Side-chain changes in an antibody Fv modelled against an Anaerocolumna chaperone

The starting design was an antibody Fv set against a largely helical surface of a molecular chaperone, or possibly one domain of it, from an unclassified Anaerocolumna. All structures and outcomes described here were model predictions, not experimental results.

Target sequence: MEEKTLREQQMEALEELDNYLNRLLPAVKSIINELRGEKRADTDELFQAITNGINWTIEVLNRTMEIINESGDAIDKENINIAINKLSISIKEHDDLDKAMVLEKYILPFLSTLKSRIQIVTNIAI

Starting design: VH: QVQLVQSGAEVKKPGSSVKVSCKASGGSFNRFAASWVRQAPGQGLEWMGGIFPIDGTTNYAQKFQGRVTITADESTSTAYMELSSLRSEDTAVYYCARAFDFDPSYNFWGQGTLVTVSS VL: DIQMTQSPSSLSASVGDRVTITCRASQSFFSRFNWYQQKPGKAPKLLIYAASKLKSGVPSRFSGSGSGTDFTLTISSLQPEDFATYYCQQGNRSGTTFGQGTKVEIK

Backbone model:
């Protein structure tokens, strides 16, 4: 009672991640448009913050994978690794159009799928 | 470059209210959460609450719930903090601070506003 | 509520010393962890975000480490401009908590 189990800690982390994704997803959508078009004064700083948010999201996912996968629909770790590698390459190349393409094609679908999975798992765990 | 400029120092009597402003420039106002952090003389930092200007959602620390109201005005790029029912222990420097709304890393701080509550 | 225990509350050190400040948090999975520097009469300044990433313009003698509930700020060789109060911070979208601060003083 006074000490949380591992599963209770994981469930709390997933609820927090769900709240976080409510803000990260719109930010990713916004920056895709900015990288392809007219940058704002804070676009590059926003991009850095988004990459940090993606890394944190993956850290939480890695610690909660057993809960995410309990219902039989797995988040595919290899697709995540491909997305992260492509993002890293686009950053090293300083290629704004490639950054936008990777975010739109690989990162945004992953985050959207993850958010849907979290909502299923946390609602079931009530 | 984002800059935050706060309203000037205030001297208030117990039982009154204070409203501190924080005007932002150099960035997209709605992209940042606006938070208020106070510091009593010789004490540490104390988070009071914040607002997400894009949708007006507010969050308040339990200690201040019912006494603090945080608002934002997009047309002037200004956030406000109003603290009511002032007591002497509310004497502090009040900072506005801003972070991207998905990240609690406060990159930008105002200069601080001294509020003195005395009889 | 998130609880932050920062230690020590103060320390005395000489220029050139290695300084270590620790912070213990009550939650391990969801929070972002940051370090701030504050000089007298000035607003706090972000030093380290995401536990270990230096903010642009922060000297490389500053480093952050840790995961879970235990986090460390290290100054590898203290400089005269580093005498200040340091705060850890843990937070999420629902709220944030600062440690009580560590005052680093000249010996």

Residues were numbered sequentially along each chain, not by an antibody scheme. In CDR-H3, heavy-chain Phe102 lay against target Tyr20, Arg23, Leu24, Ala27, Leu46, Ala49 and Ile50. Heavy-chain Arg31 formed salt bridges with target Glu34 and Asp42, and heavy-chain Asp55 with target Arg23. Light-chain Phe29 and Phe30 covered a neighbouring patch around target Ala13, Trp56 and Arg63. Each mutant was compared with the working design, the best found up to that point.

1. The first mutant combined heavy-chain D101V with light-chain F30I+N92T. Asp101 had rested against target Arg23, Phe30 against target Ala13, Glu16 and Trp56, and Asn92 had hydrogen-bonded to target Glu16. In predicted binding, the mutant was essentially unchanged and was not kept. Val101 still met Arg23, Ile30 lay against Trp56 and Val60, and Thr92 only grazed Glu16. A new salt bridge between light-chain Arg93 and target Glu15 may have offset the lost hydrogen bond.

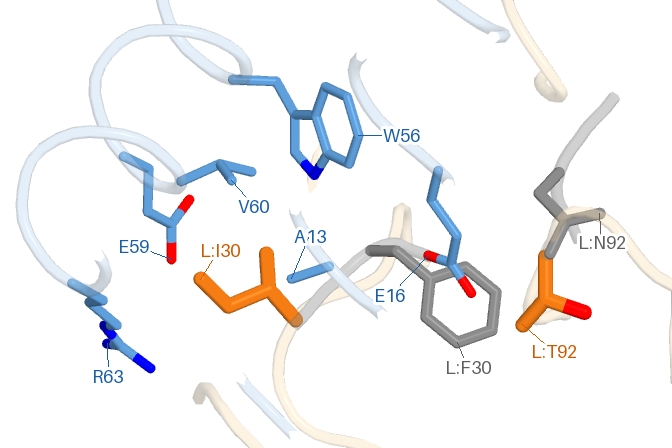
Light-chain F30I+N92T near target Ala13, Glu16, Trp56 and Val60, with old side chains in gray, new ones in orange and target residues in blue. Throughout, dashed lines are the polar contacts of just the one model drawn; some don't hold up in repeat predictions, and the text doesn't count them.

2. Heavy-chain S28F was paired with light-chain Y49W. Ser28 had hydrogen-bonded to target Arg40 and Asp42, while the framework residue Tyr49 had touched target Asn52. Modelled against the target, the mutant showed no real change in affinity and was set aside. Phe28 lost both hydrogen bonds, whereas Trp49 reached target Gln48 and Ala49 as well as Asn52, so the effects may have cancelled.

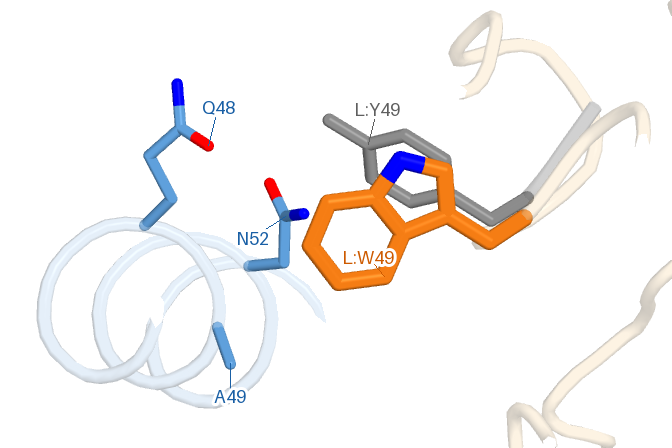
Light-chain Y49W beside target Gln48, Ala49 and Asn52.

3. Heavy-chain F32I replaced a CDR-H1 ring that had leaned on target Asp42. For this mutant, the interface was predicted to bind no differently, and Phe32 was retained. Ile32 scarcely reached Asp42, suggesting that the ring's contact with this carboxylate had contributed little.

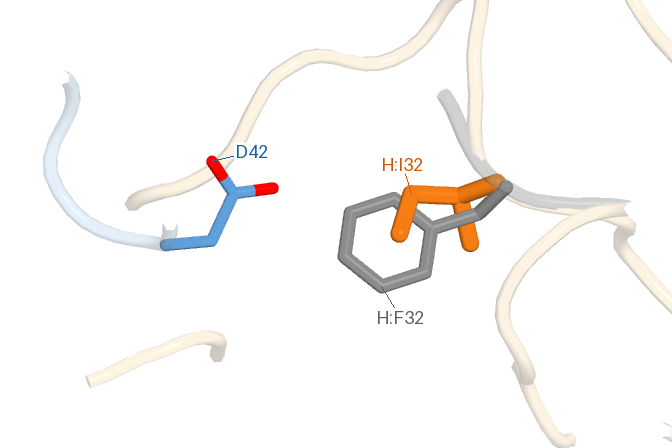
Heavy-chain F32I beside target Asp42.

4. Light-chain F30V+S31N altered adjacent CDR-L1 residues. Phe30 had contacted target Ala13, Glu16 and Trp56, which Ser31 only brushed. Engagement with the target was predicted to intensify, and the mutant became the working design. Val30 settled against Trp56, Val60 and Arg63, Asn31 remained peripheral, and light-chain Phe29 gained a backbone hydrogen bond to target Arg63. The smaller residue may have let the loop seat better, although neither mutation was tested alone.

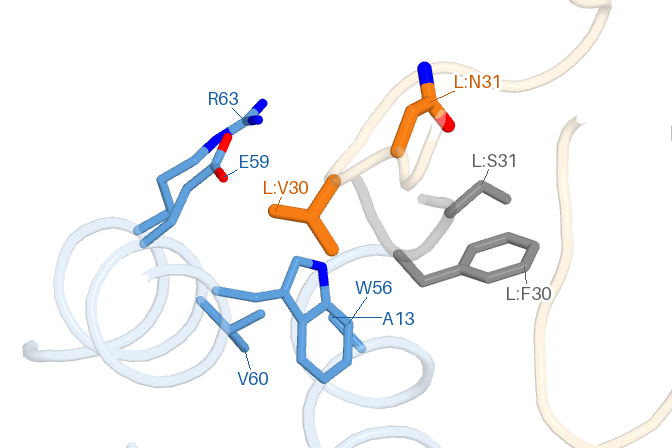
Light-chain F30V+S31N near target Trp56, Val60 and Arg63, with the old binder laid onto the new pose.

5. Light-chain R93N removed an arginine that had made a backbone hydrogen bond to target Glu16 and lain against the like-charged target Arg23. Upon this mutation, the complex was predicted to form about as readily, and Arg93 stayed. Asn93 made only glancing contacts, while heavy-chain Arg98 gained a salt bridge to target Glu45. Relief of charge repulsion may have balanced the lost contacts.

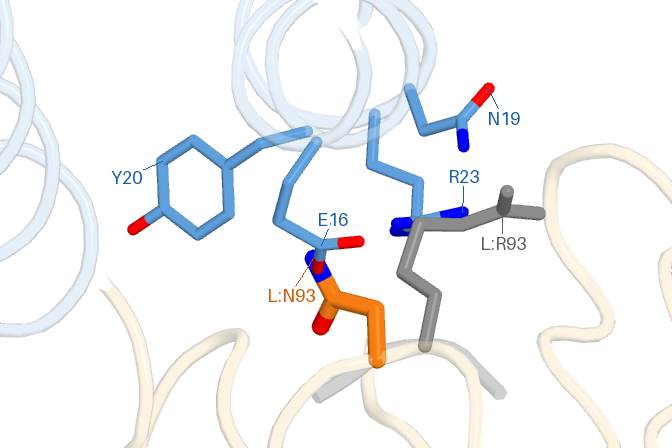
Light-chain R93N near target Glu16, Asn19, Tyr20 and Arg23.

6. In heavy-chain S28N+F102W+N107D, Ser28 had hydrogen-bonded to target Arg40 and Asp42, Phe102 had occupied the hydrophobic patch between target Tyr20 and Ile50, and Asn107 had skimmed target Glu45. Next to the working design, the mutant was predicted to bind worse and was dropped. Trp102 held only Tyr20 and Ala27, Asn28 lost the hydrogen bonds, and Asp107 had no stable contact. The indole may have been too bulky, but the other mutations could share the blame.

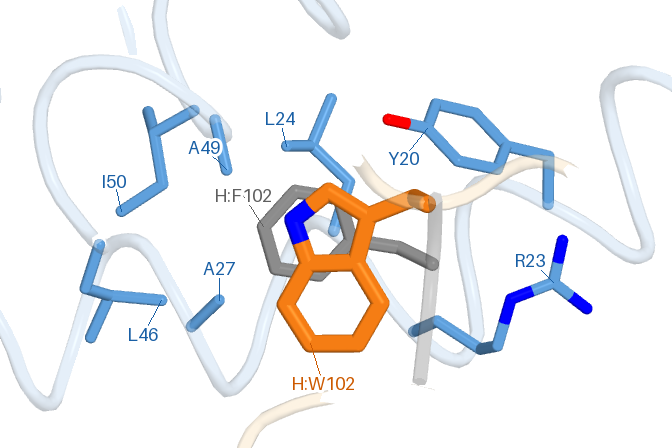
Heavy-chain F102W among target Tyr20, Leu24, Ala27, Leu46 and Ile50.

7. Light-chain F29H replaced a ring lying against target Gln9, Gln10, Ala13, Arg63 and Thr64. Predicted binding was impaired, so Phe29 was kept. His29 made no lasting contact, and the backbone hydrogen bond to Arg63 disappeared. The smaller, more polar imidazole probably could not anchor the loop on this surface.

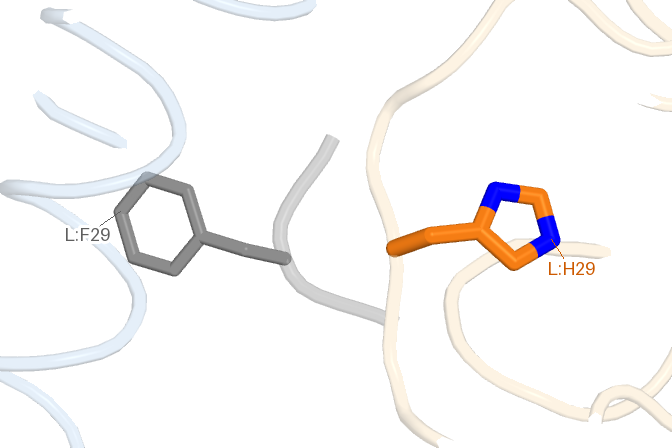
Light-chain F29H, with the old binder laid onto the new pose and no target residue close enough to be drawn.

8. Heavy-chain D55P+F102S+D103Y changed the aspartate bridging to target Arg23, the phenylalanine in the hydrophobic patch, and an aspartate at the fringe of target Ala49. The model indicated a loss in affinity, and the mutant was discarded. Pro55 could not form the salt bridge. Ser102 retained only Tyr20 and a backbone hydrogen bond to Arg23, while Tyr103 also met Tyr20. Losing both the charge pair and the hydrophobic burial plausibly explained the result, though their shares were not separable.

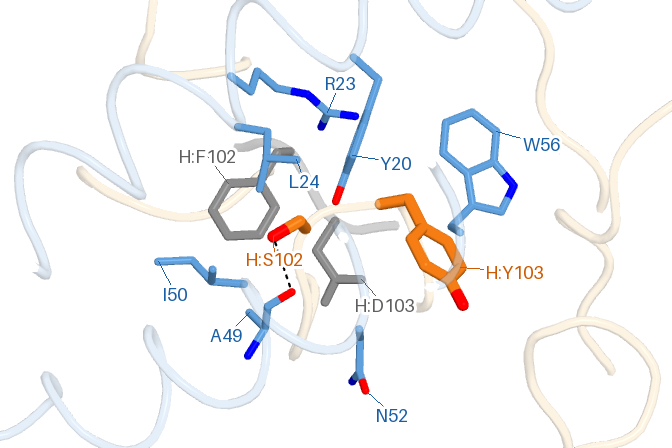
Heavy-chain F102S+D103Y near target Tyr20, Arg23, Leu24, Ala49 and Ile50.

9. Heavy-chain D103G alone removed the side chain that had brushed target Ala49. The resulting interface was predicted to bind better, and the mutation was carried forward. Gly103 itself hardly contacted target Tyr20, but heavy-chain Phe32 now lay against target Glu45 and Leu46 in place of heavy-chain Phe100, and heavy-chain Ile54 reached target Pro26. Glycine may have freed the loop or spared a carboxylate an unfavourable, nonpolar setting.

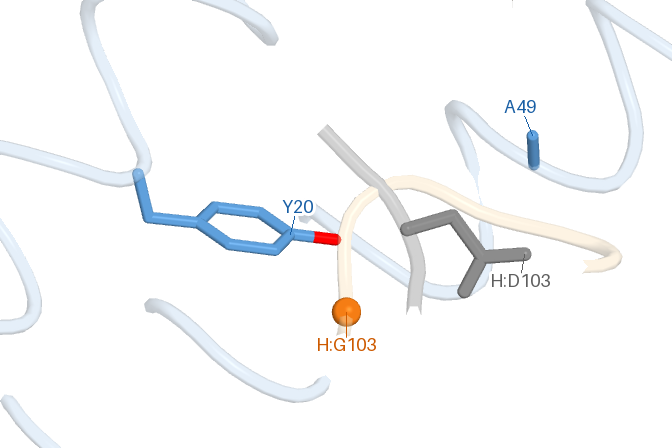
Heavy-chain D103G near target Tyr20 and Ala49.

10. Heavy-chain F52D exchanged a CDR-H2 ring resting on target Arg23 for a carboxylate. Engagement with the target was expected to fade, and Phe52 remained. Despite its complementary charge, Asp52 scarcely reached Arg23, and heavy-chain Asp55 lost its salt bridge to that residue. The aromatic face probably helped hold the arginine in position.

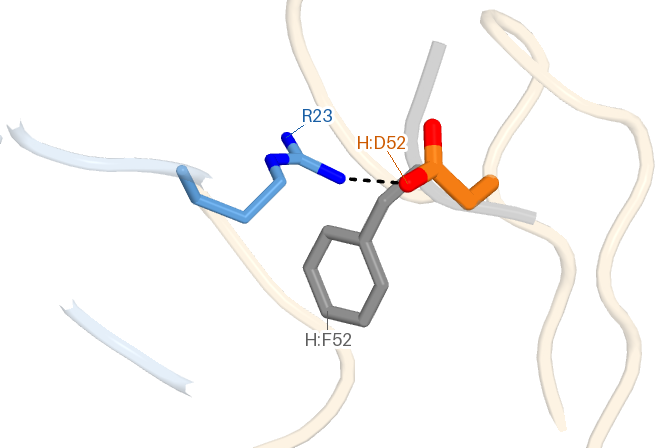
Heavy-chain F52D beside target Arg23.

11. Heavy-chain F52Y was combined with light-chain R93A. Phe52 had rested on target Arg23, and Arg93 by now formed salt bridges with target Glu15 and Glu16 and touched target Asn19. The complex was predicted to form about as readily, and the pair was not adopted. Tyr52 preserved the aromatic contact, while Ala93 kept only a backbone hydrogen bond to Glu16. Either the salt bridges mattered little here or the tyrosine compensated.

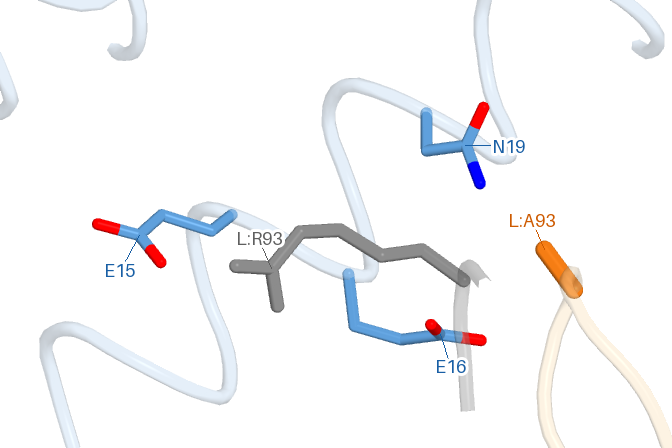
Light-chain R93A near target Glu15, Glu16 and Asn19.

12. Heavy-chain F32E placed a charge where the ring had lain against target Glu45 and Leu46. Relative to the working design, the mutant was predicted to bind far worse and was rejected. Glu32 made only marginal contacts, and heavy-chain Arg31 lost its hydrogen bond to target Ser30. Since isoleucine had earlier been tolerated, the likely cause was a negative charge close to target Asp42 and Glu45, more than the missing ring.

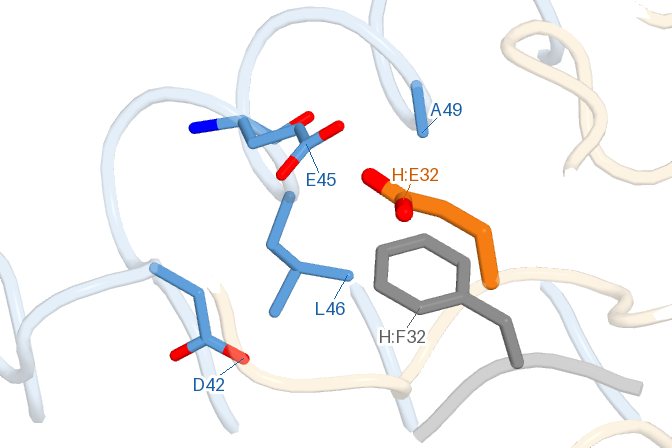
Heavy-chain F32E near target Asp42, Glu45, Leu46 and Ala49.

13. In heavy-chain N30D+F52Y+P53L, Asn30 had grazed target Asp42, Phe52 had contacted target Arg23, and Pro53 had no consistent partner. Modelled binding was improved, and this became the working design. Asp30 formed a salt bridge with target Arg40 despite lying near Asp42, and heavy-chain Ser28 regained a hydrogen bond to Arg40. Tyr52 stayed on Arg23, and Leu53 made no steady contact. The new charge pair was a plausible cause, but no mutant isolated it.

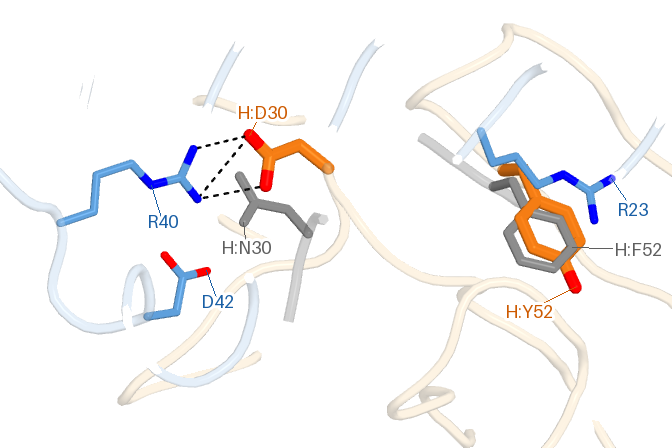
Heavy-chain N30D+F52Y with target Arg23, Arg40 and Asp42.

14. Light-chain R93A was then made alone, removing the arginine paired with target Glu15 and Glu16. Assessed against the target, it gave a predicted loss in affinity and was not retained. Ala93 lacked both salt bridges, and its backbone bonded to target Arg23 instead of Glu16. The arginine's value seemed to depend on context: asparagine had been tolerated before these bridges were present, and alanine when introduced together with heavy-chain F52Y.

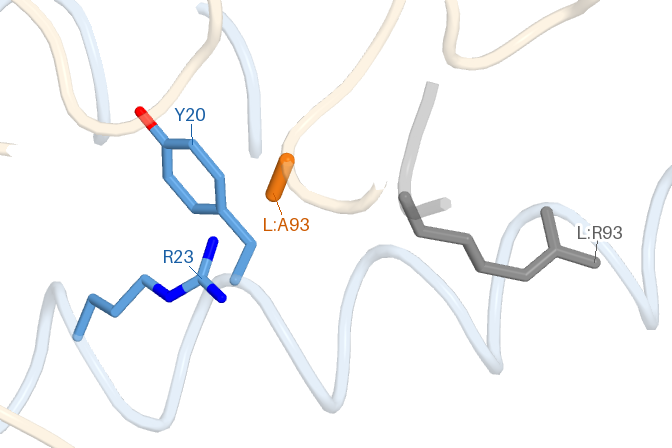
Light-chain R93A near target Tyr20 and Arg23, with the old binder laid onto the new pose.

15. Heavy-chain F102M replaced the ring spanning the hydrophobic patch from target Tyr20 to Ile50. The interface was computed to bind no differently, and Phe102 stayed. Met102 retained target Tyr20, Arg23, Leu24, Ala27 and Ala49, though not Leu46 or Ile50. A flexible hydrophobic side chain of similar size apparently filled enough of the site.

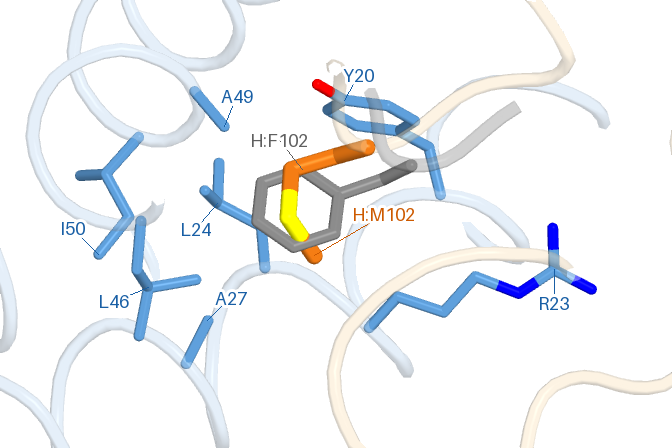
Heavy-chain F102M among target Tyr20, Arg23, Leu24, Ala27 and Ala49.

The best design overall was mutant 13, carrying heavy-chain N30D+F52Y+P53L+D103G and light-chain F30V+S31N. It was predicted to bind far better than the starting design, with a confidently modelled interface.

Final design: VH: QVQLVQSGAEVKKPGSSVKVSCKASGGSFDRFAASWVRQAPGQGLEWMGGIYLIDGTTNYAQKFQGRVTITADESTSTAYMELSSLRSEDTAVYYCARAFDFGPSYNFWGQGTLVTVSS VL: DIQMTQSPSSLSASVGDRVTITCRASQSFVNRFNWYQQKPGKAPKLLIYAASKLKSGVPSRFSGSGSGTDFTLTISSLQPEDFATYYCQQGNRSGTTFGQGTKVEIK

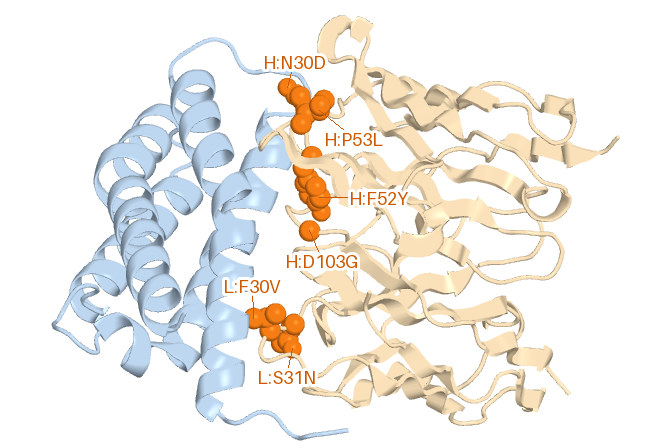
The final complex, with the target in pale blue, the binder in pale orange and side chains differing from the start as orange spheres.

Taken together, the predictions favoured hydrophobic anchors flanked by charge pairs. Heavy-chain position 102 suited phenylalanine or methionine against target Tyr20, Leu24 and Ala27, with glycine at 103. Light-chain Phe29 anchored the surface around target Ala13 and Arg63, beside a compact valine facing target Trp56 and Val60. Target Arg23 was best met by an aromatic residue at heavy-chain 52 together with heavy-chain Asp55. At the edges, the favoured design paired heavy-chain Asp30 with target Arg40, heavy-chain Arg31 with target Glu34 and Asp42, and light-chain Arg93 with target Glu15 and Glu16. The predictions argued most strongly against glutamate at heavy-chain 32, where nonpolar residues served. They also disfavoured aspartate at heavy-chain 52, histidine at light-chain 29, alanine at light-chain 93 in the final context and, less certainly, tryptophan or serine at heavy-chain 102.